Editing a nanobody against a Burkholderiaceae periplasmic protein

The starting design is a 123-residue nanobody that sits with its CDR3 along the edge of a periplasmic protein from Burkholderiaceae, possibly just one domain of it. All structures and binding effects here come from computation rather than experiment.

Target sequence: MIITFASQPPVYQGDVPSLTFAAFADGEHIACTISAEALEDHFGAASWREEDLQQAFESHRSSIEGAAEHVLSRVGGTSTSVMLRSGFFRFREARAQTSSSRA

Starting nanobody: QVQLVESGGGLAKPGGSLRLSCVATGTLKNPSVMGWYRQAPGKDRELVAEIDSDGSASYADSVKGRFTISRDDAKNAVYLQMSDLKSEDTAVYYCNIEQFSLEGGMIVLDDYWGQGTRVTVSS

Predicted structure:
């Protein structure tokens, strides 16, 4: 399965709050969401304000995309959208190091 | 509620063997990846081995050829056979089980962690 990500900025969702970004698994579009809590706890977001979440995402885009790729590879290419929560990243430093070596 | 219980740790001599076991209490609906991590005093927690739902295993370079991971989905268990133990293997070993769940139509991958089992390798 070949996984790629759109380069556009993620879309802010205020009701969670979260950021949504696009992945493509073998060309099929899959929405990926990362929670504001995860961005604050693990990726340096200064607050849950949209601009702070976007800055954290862009500063750590490769790591966040690596986490999404990890989840998509476990799911096996479903068209179902994916959520990355703060608990997923707990103790992920070792996994993040291995996930950052993409392709 | 899912709780992971590790066992099988203890004292070993260099060149010895231990077998770690991790069993989930409660119900796991869709376990994905199961793994073992370790943390030596003063160091970060590191991945030792993981095994996915189709049985594919991967290992840290430091344990390749010496450790074998396996899983038993009927018991919701994961095992680590450790052979040719070295003093560098001394650590607290933690098991990890990932599970899929659905929230609002979205797939969430959840982590469960055990409390750890101590392995000491000394002459």
């Amino acid at each position: 399965m070949i996984i790629t990500f759109a380069s556009q900025p993620p879309v802010y969702q205020g009701d969670v709050p979260s950021l949504t970004f696009a992945a493509f698994a073998d060309g099929e579009h899959i929405a990926c969401t990362i929670s504001a809590e995860a961005l604050e706890d693990h990726f340096g977001a200064a607050s849950w304000r949209e601009e702070d979440l976007q800055q954290a995402f862009e500063s750590h885009r490769s790591s966040i995309e690596g986490a999404a790729e990890h989840v998509l590879s476990r799911v096996g290419g479903t068209s179902t959208s994916v959520m990355l929560r703060s608990g997923f990243f707990r103790f992920r430093e070792a996994r993040a190091q291995t996930s950052s070596s993409r392709a | 509620q899912v709780q992971l219980v590790e066992s099988g740790g203890g004292l070993a001599k260099p060149g010895g063997s231990l077998r770690l076991s991790c069993v989930a209490t409660g119900t796991l609906k869709n376990p994905s990846v199961m793994g073992w991590y370790r943390q030596a005093p003063g160091k970060d927690r590191e991945l030792v081995a993981e095994i996915d739902s189709d049985g594919s295993a991967s290992y840290a370079d430091s344990v390749k050829g010496r450790f074998t991971i396996s899983r038993d989905d009927a018991k919701n268990a994961v095992y680590l056979q450790m052979s040719d133990l070295k003093s560098e293997d001394t650590a607290v070993y933690y098991c990890n089980i990932e599970q899929f769940s659905l929230e609002g139509g979205m797939i969430v991958l959840d982590d469960y962690w055990g409390q750890g089992t101590r392995v000491t390798v000394s002459s």

Numbering is sequential along each chain, not by an antibody scheme. The binder's I107 pairs backbone to backbone with the target's S81 and M83, while binder F100 and L109 cover a hydrophobic patch of target V71, V75 and F88. Acidic binder residues meet the target's R74, R85, R92 and R95, and framework residues lean on its F91, A94 and R95. Each trial is compared with the working design, the best one so far.

1. M106R lowers predicted affinity. The CDR3 methionine lies against the target's S81 and M83, whereas the arginine variant has no reliable modelled pose. Arginine is similarly long and flexible, but its charge probably suits a methionine neighbour poorly. M106 stays.

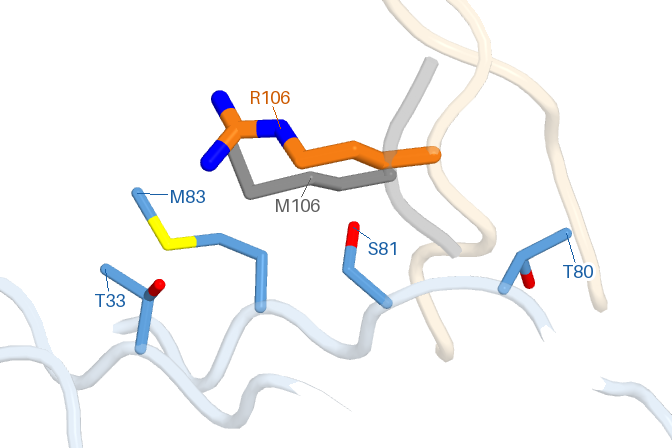
M106R beside target T80, S81 and M83, with the old side chain in gray, the new one in orange and target residues in blue. These views use one predicted model apiece and draw its polar contacts as dashes; the text goes by what most predictions agree on, which may be fewer bonds.

2. S32N, G105S and L109R together make a poorer predicted binder, which cannot be placed with confidence. The binder's S32 only grazes target R74, and G105 only brushes target T80 and S81, but L109 rests on target V71 and F88. A charge in that hydrophobic patch is the likeliest problem, though the edits are not separated.

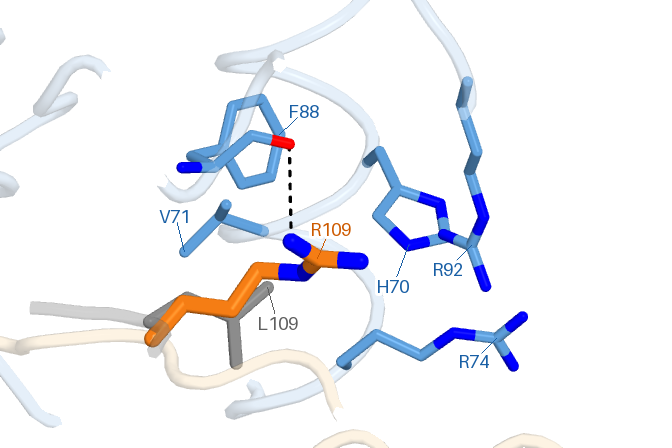
L109R with target H70, V71, R74, F88 and R92.

3. With S32T, F100V and L102D, predicted binding is reduced. The binder's S32 and L102 make only marginal contact, while F100 lies across target R74 and V75. Valine cannot cover as much surface as an aromatic ring, which may matter, but the pose is uncertain and any of these edits could contribute.

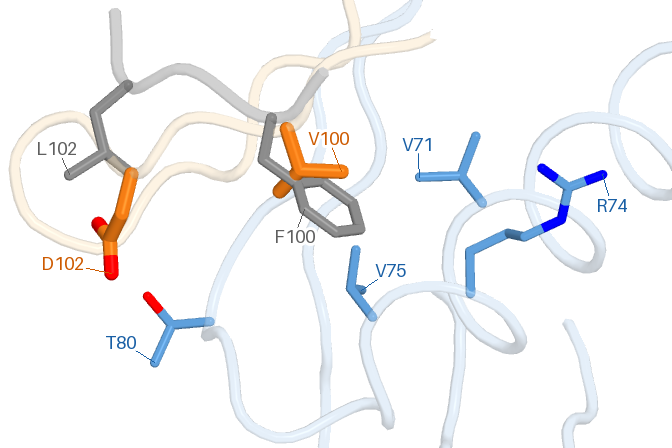
F100V and L102D with target V71, R74, V75 and T80.

4. V108R scores below the working design. The CDR3 valine sits against the target's M83 and R85. Arginine would put like charges side by side, although with no dependable pose for the variant, repulsion is only a guess.

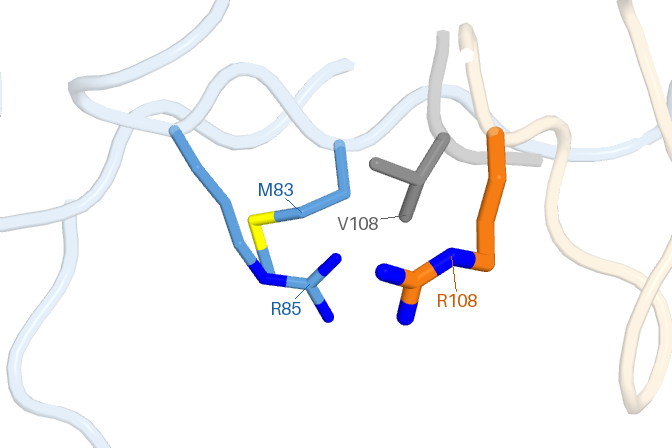
V108R next to target M83 and R85.

5. N96Q is expected to reduce affinity. At the base of CDR3, N96 hydrogen-bonds to the target's R95. Glutamine offers the same amide one carbon farther out, which may spoil the geometry. The modelled complex is too uncertain to confirm that.

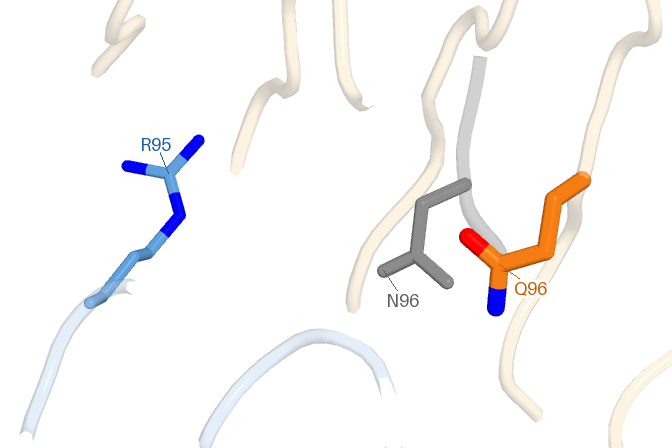
N96Q and the target's R95.

6. N96T also gives a poorer predicted binder. Threonine is polar, but its hydroxyl sits on a short, branched side chain, and again no clear pose emerges. Taken with glutamine, this suggests that the bond to target R95 depends on asparagine's particular reach and shape. N96 is retained.

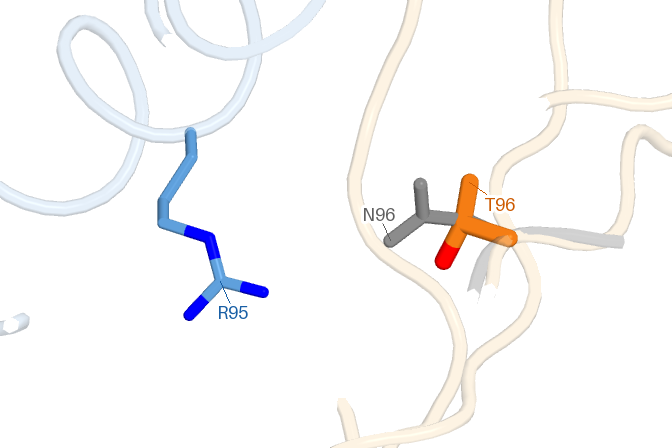
N96T and the target's R95.

7. For S32D, G105H and D111F combined, predicted affinity is lower. The binder's S32 and G105 sit at the rim of the interface, while D111 forms a salt bridge with target R95 that phenylalanine cannot make. That loss is a plausible cause, but the edits come as a group and the variant's placement is unresolved.

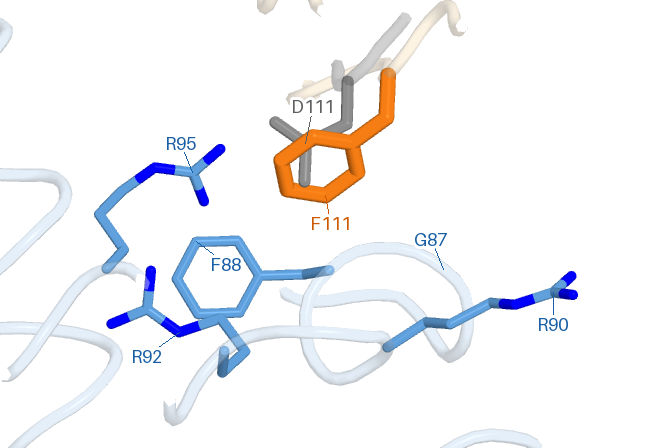
D111F among target G87, F88, R90, R92 and R95.

8. E98Q reduces predicted binding. In the starting design, this CDR3 glutamate hydrogen-bonds to target H70 and forms salt bridges with target R74, R92 and R95. Glutamine keeps nearly the same shape but drops the charge. Although the new pose is unreliable, such a conservative swap points to the negative charge as the useful feature.

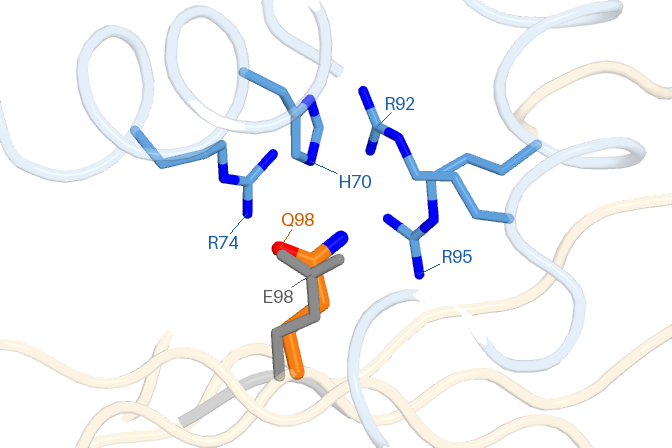
E98Q among target H70, R74, R92 and R95.

9. V108E scores below the working design. A glutamate beside target R85 looks attractive on paper, yet the variant has no well-defined pose. Since both charges fare poorly here, valine's nonpolar contact with target M83, or its preference for an extended backbone, may count for more than charge pairing. The starting sequence remains the working design.

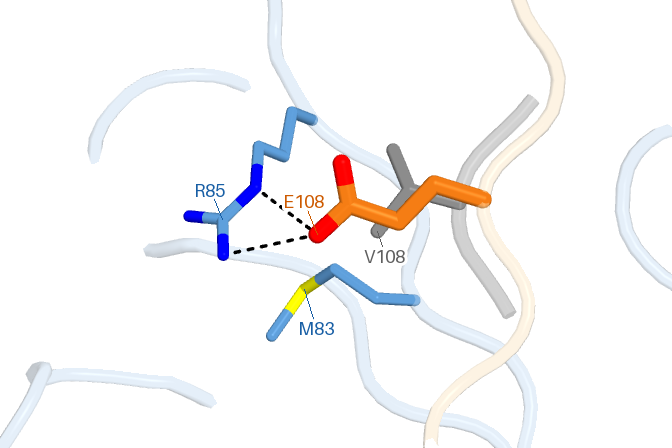
V108E next to target M83 and R85.

10. D54G, S101Y and L109P together make a far better predicted binder. Binder positions 54, in CDR2, and 101, in CDR3, have no consistent target contact before or after. P109 keeps leucine's contacts with target V71 and F88 and also reaches target L84, while the binder's D110 loses its salt bridge to target R85.

Proline may fit the hydrophobic patch more snugly and stiffen the loop, but the other edits could act through the binder's conformation, so none can claim the gain alone. All three enter the working design.

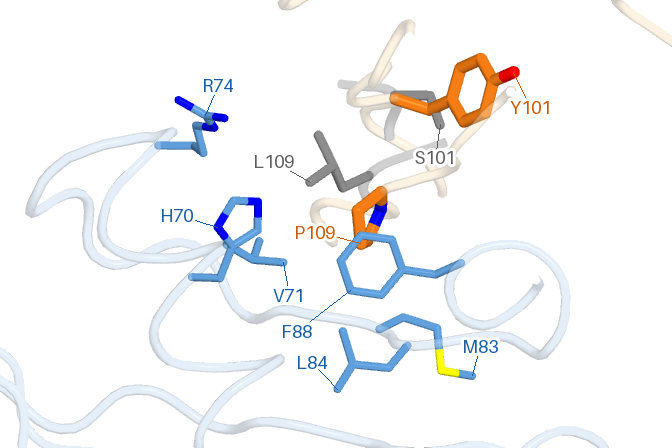
L109P and S101Y with target V71, R74, M83, L84 and F88.

11. With V33S, D110N and D111Y, predicted affinity is much lower. In CDR1, valine's contact with target R74 dwindles to a graze with serine. Binder position 110 just brushes target F88 either way. Y111 stays against target F88, adds contact with F91 and R92 and hydrogen-bonds to H70, but gives up the salt bridge to R95.

The new contacts evidently do not compensate. Removing acidic residues from an arginine-rich interface and shrinking position 33 could both be costly, and the group is dropped.

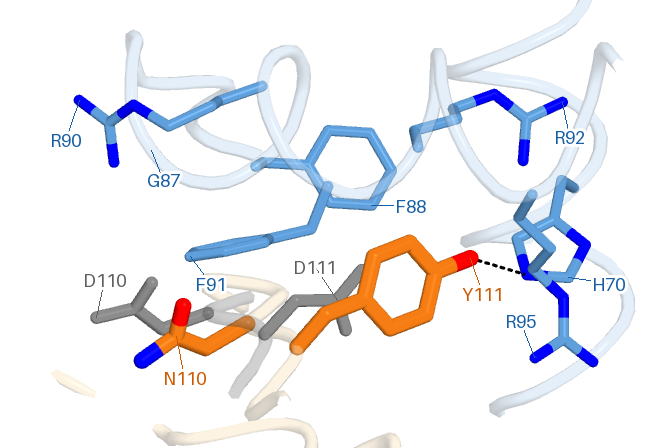
D111Y and D110N with target H70, F88, F91, R92 and R95.

12. P31F is expected to enhance affinity. The CDR1 proline has no steady contact with the target, and phenylalanine only skims the target's R74. So light a touch hardly explains the gain, and removing proline's backbone restriction may also play a part. F31 is carried forward.

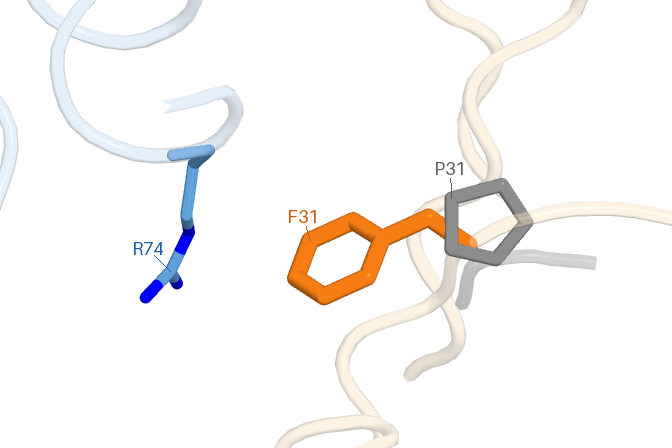
P31F near the target's R74.

13. V33E lowers predicted affinity. Valine rests against the target's R74, but glutamate makes only glancing contact and forms no salt bridge. The binder's D111 also loses its contact with target F88. Binder E50 and E98 already pair with R74 in the starting design, so position 33 is probably more useful as a nonpolar surface for the arginine to lie on.

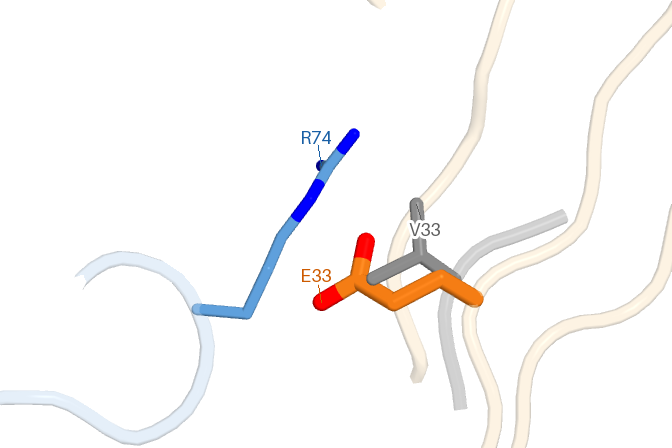
V33E beside the target's R74.

14. The combination of F31D, V33Y and V108E scores below the working design. D31 loses phenylalanine's light touch on target R74, while Y33 keeps contact with that arginine. E108 still meets target M83 and forms a salt bridge with target R85, but the binder's E103 loses its own bridge to R85, and D111 comes away from target F88.

The new salt bridge thus seems to replace an existing one. The result agrees with V108E alone, though blame cannot be divided among these edits.

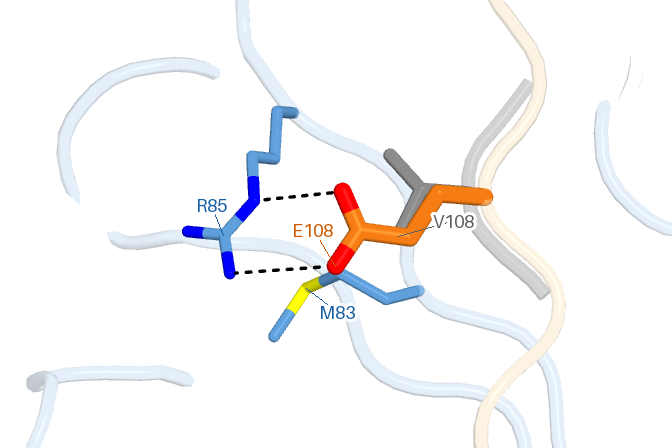
V108E with target M83 and R85.

15. I107L leaves predicted binding essentially unchanged. Leucine keeps the backbone hydrogen bonds to target S81 and M83 and the side-chain contact with target V75, losing only the contact with T80. That contact appears dispensable. With no clear gain, the working design keeps I107.

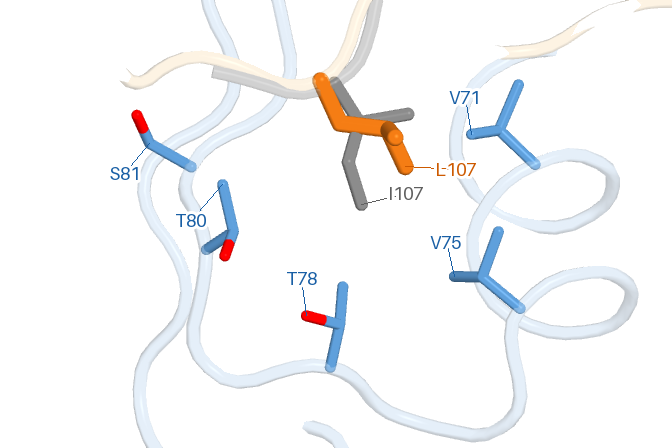
I107L with target V71, V75, T78, T80 and S81.

16. V33I improves predicted binding. Isoleucine lies against the target's R74 as valine does, and a hydrogen bond appears elsewhere, between the binder's framework Q39 and target Q97. The extra carbon plausibly gives the arginine more nonpolar surface while preserving valine's branched shape, though the distant hydrogen bond suggests a small shift in pose too. I33 joins the working design.

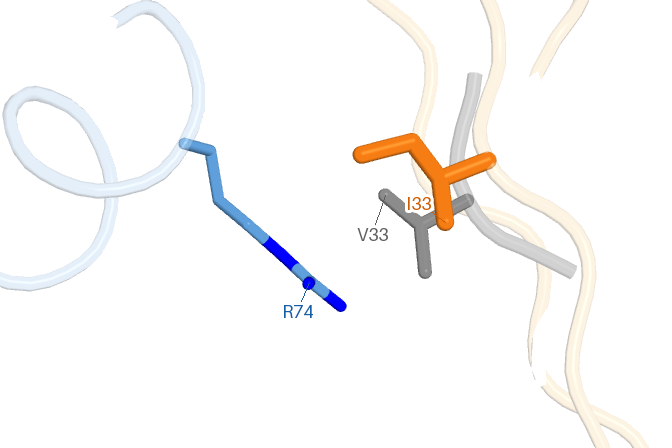
V33I beside the target's R74.

17. With I107V, predicted affinity is about the same. The shorter side chain no longer rests on target V75 or T80, yet the backbone hydrogen bonds to target S81 and M83 persist. This position appears to contribute largely through its backbone and to tolerate aliphatic side chains of different sizes. I107 stays.

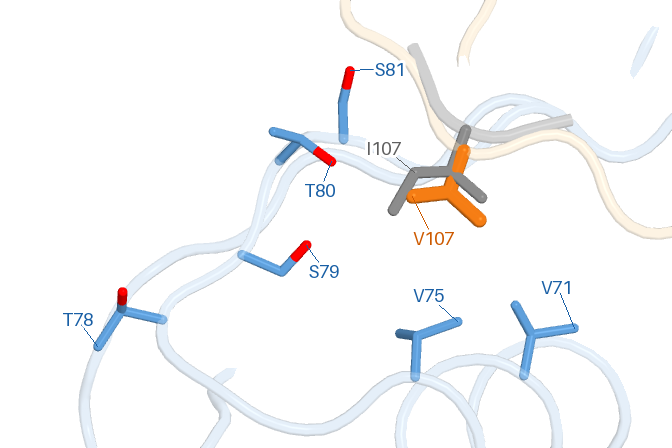
I107V with target V71, V75, T78, T80 and S81.

18. I107N makes a far poorer predicted binder. Asparagine keeps the backbone pairing and the contact with target V75, loses target T80, and adds a hydrogen bond to the backbone of target S81. Farther away, binder Y37 loses contact with target T98, and binder E98 loses its salt bridge to target R95.

Leucine and valine also give up T80 without penalty, so that is unlikely to be the cause. More likely, a polar amide is costly in this hydrophobic spot and unsettles the wider interface. The edit is not kept.

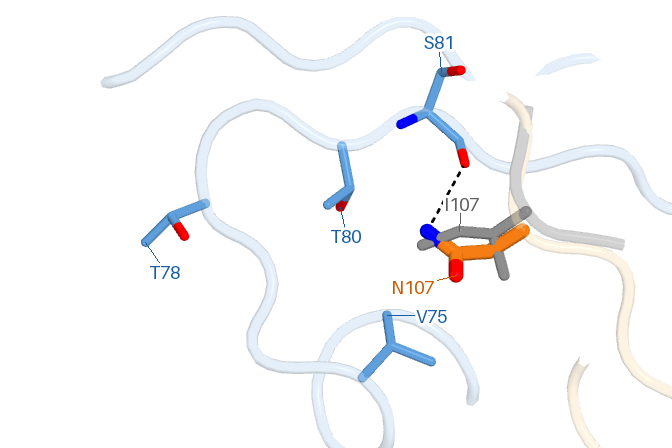
I107N with target V75, T78, T80 and S81.

The best design overall is the one from trial 16, carrying P31F, V33I, D54G, S101Y and L109P. It is a far better predicted binder than the starting design, and its interface is modelled with confidence.

Final nanobody: QVQLVESGGGLAKPGGSLRLSCVATGTLKNFSIMGWYRQAPGKDRELVAEIDSGGSASYADSVKGRFTISRDDAKNAVYLQMSDLKSEDTAVYYCNIEQFYLEGGMIVPDDYWGQGTRVTVSS

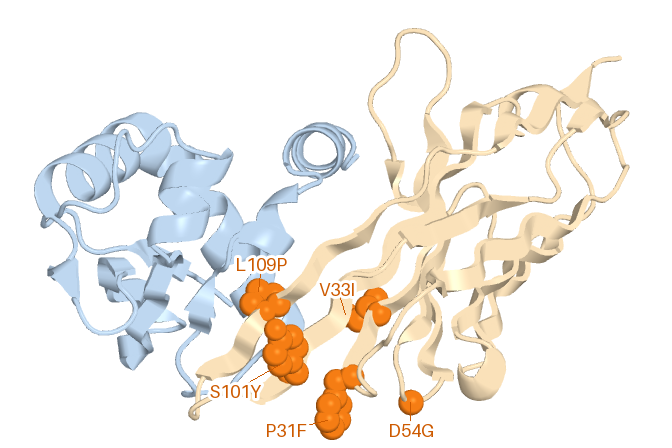
The whole final complex, with the target in pale blue, the binder in pale orange and side chains that differ from the start as orange spheres.

For this target, the predictions favor a CDR3 that pairs its backbone with the target's S81 and M83 and presents nonpolar side chains around that pairing. That means methionine at binder position 106, isoleucine, leucine or valine at 107, and valine at 108. The binder's F100 and P109 cover the target's V71, V75, L84 and F88, though neither position is tested alone.

Around that core, the target's arginines are best served by the existing polar partners: binder E98 for R74 and R95, E50 for R74, D111 and N96 for R95, and E103 for R85. Of these, only E98 and N96 are backed by single edits. In CDR1, the predictions prefer isoleucine at 33 against target R74 and phenylalanine over proline at 31, while framework Y37, Q39, R45 and W113 meet the target from F91 to T98.

The changes to avoid, by the same predictions, are arginine at binder position 106, asparagine at 107, either charge at 108, glutamate at 33, neutralizing E98, and swapping N96 for glutamine or threonine. An added hydrogen bond or salt bridge is no guarantee of better predicted affinity here, especially when it takes the place of a nonpolar side chain.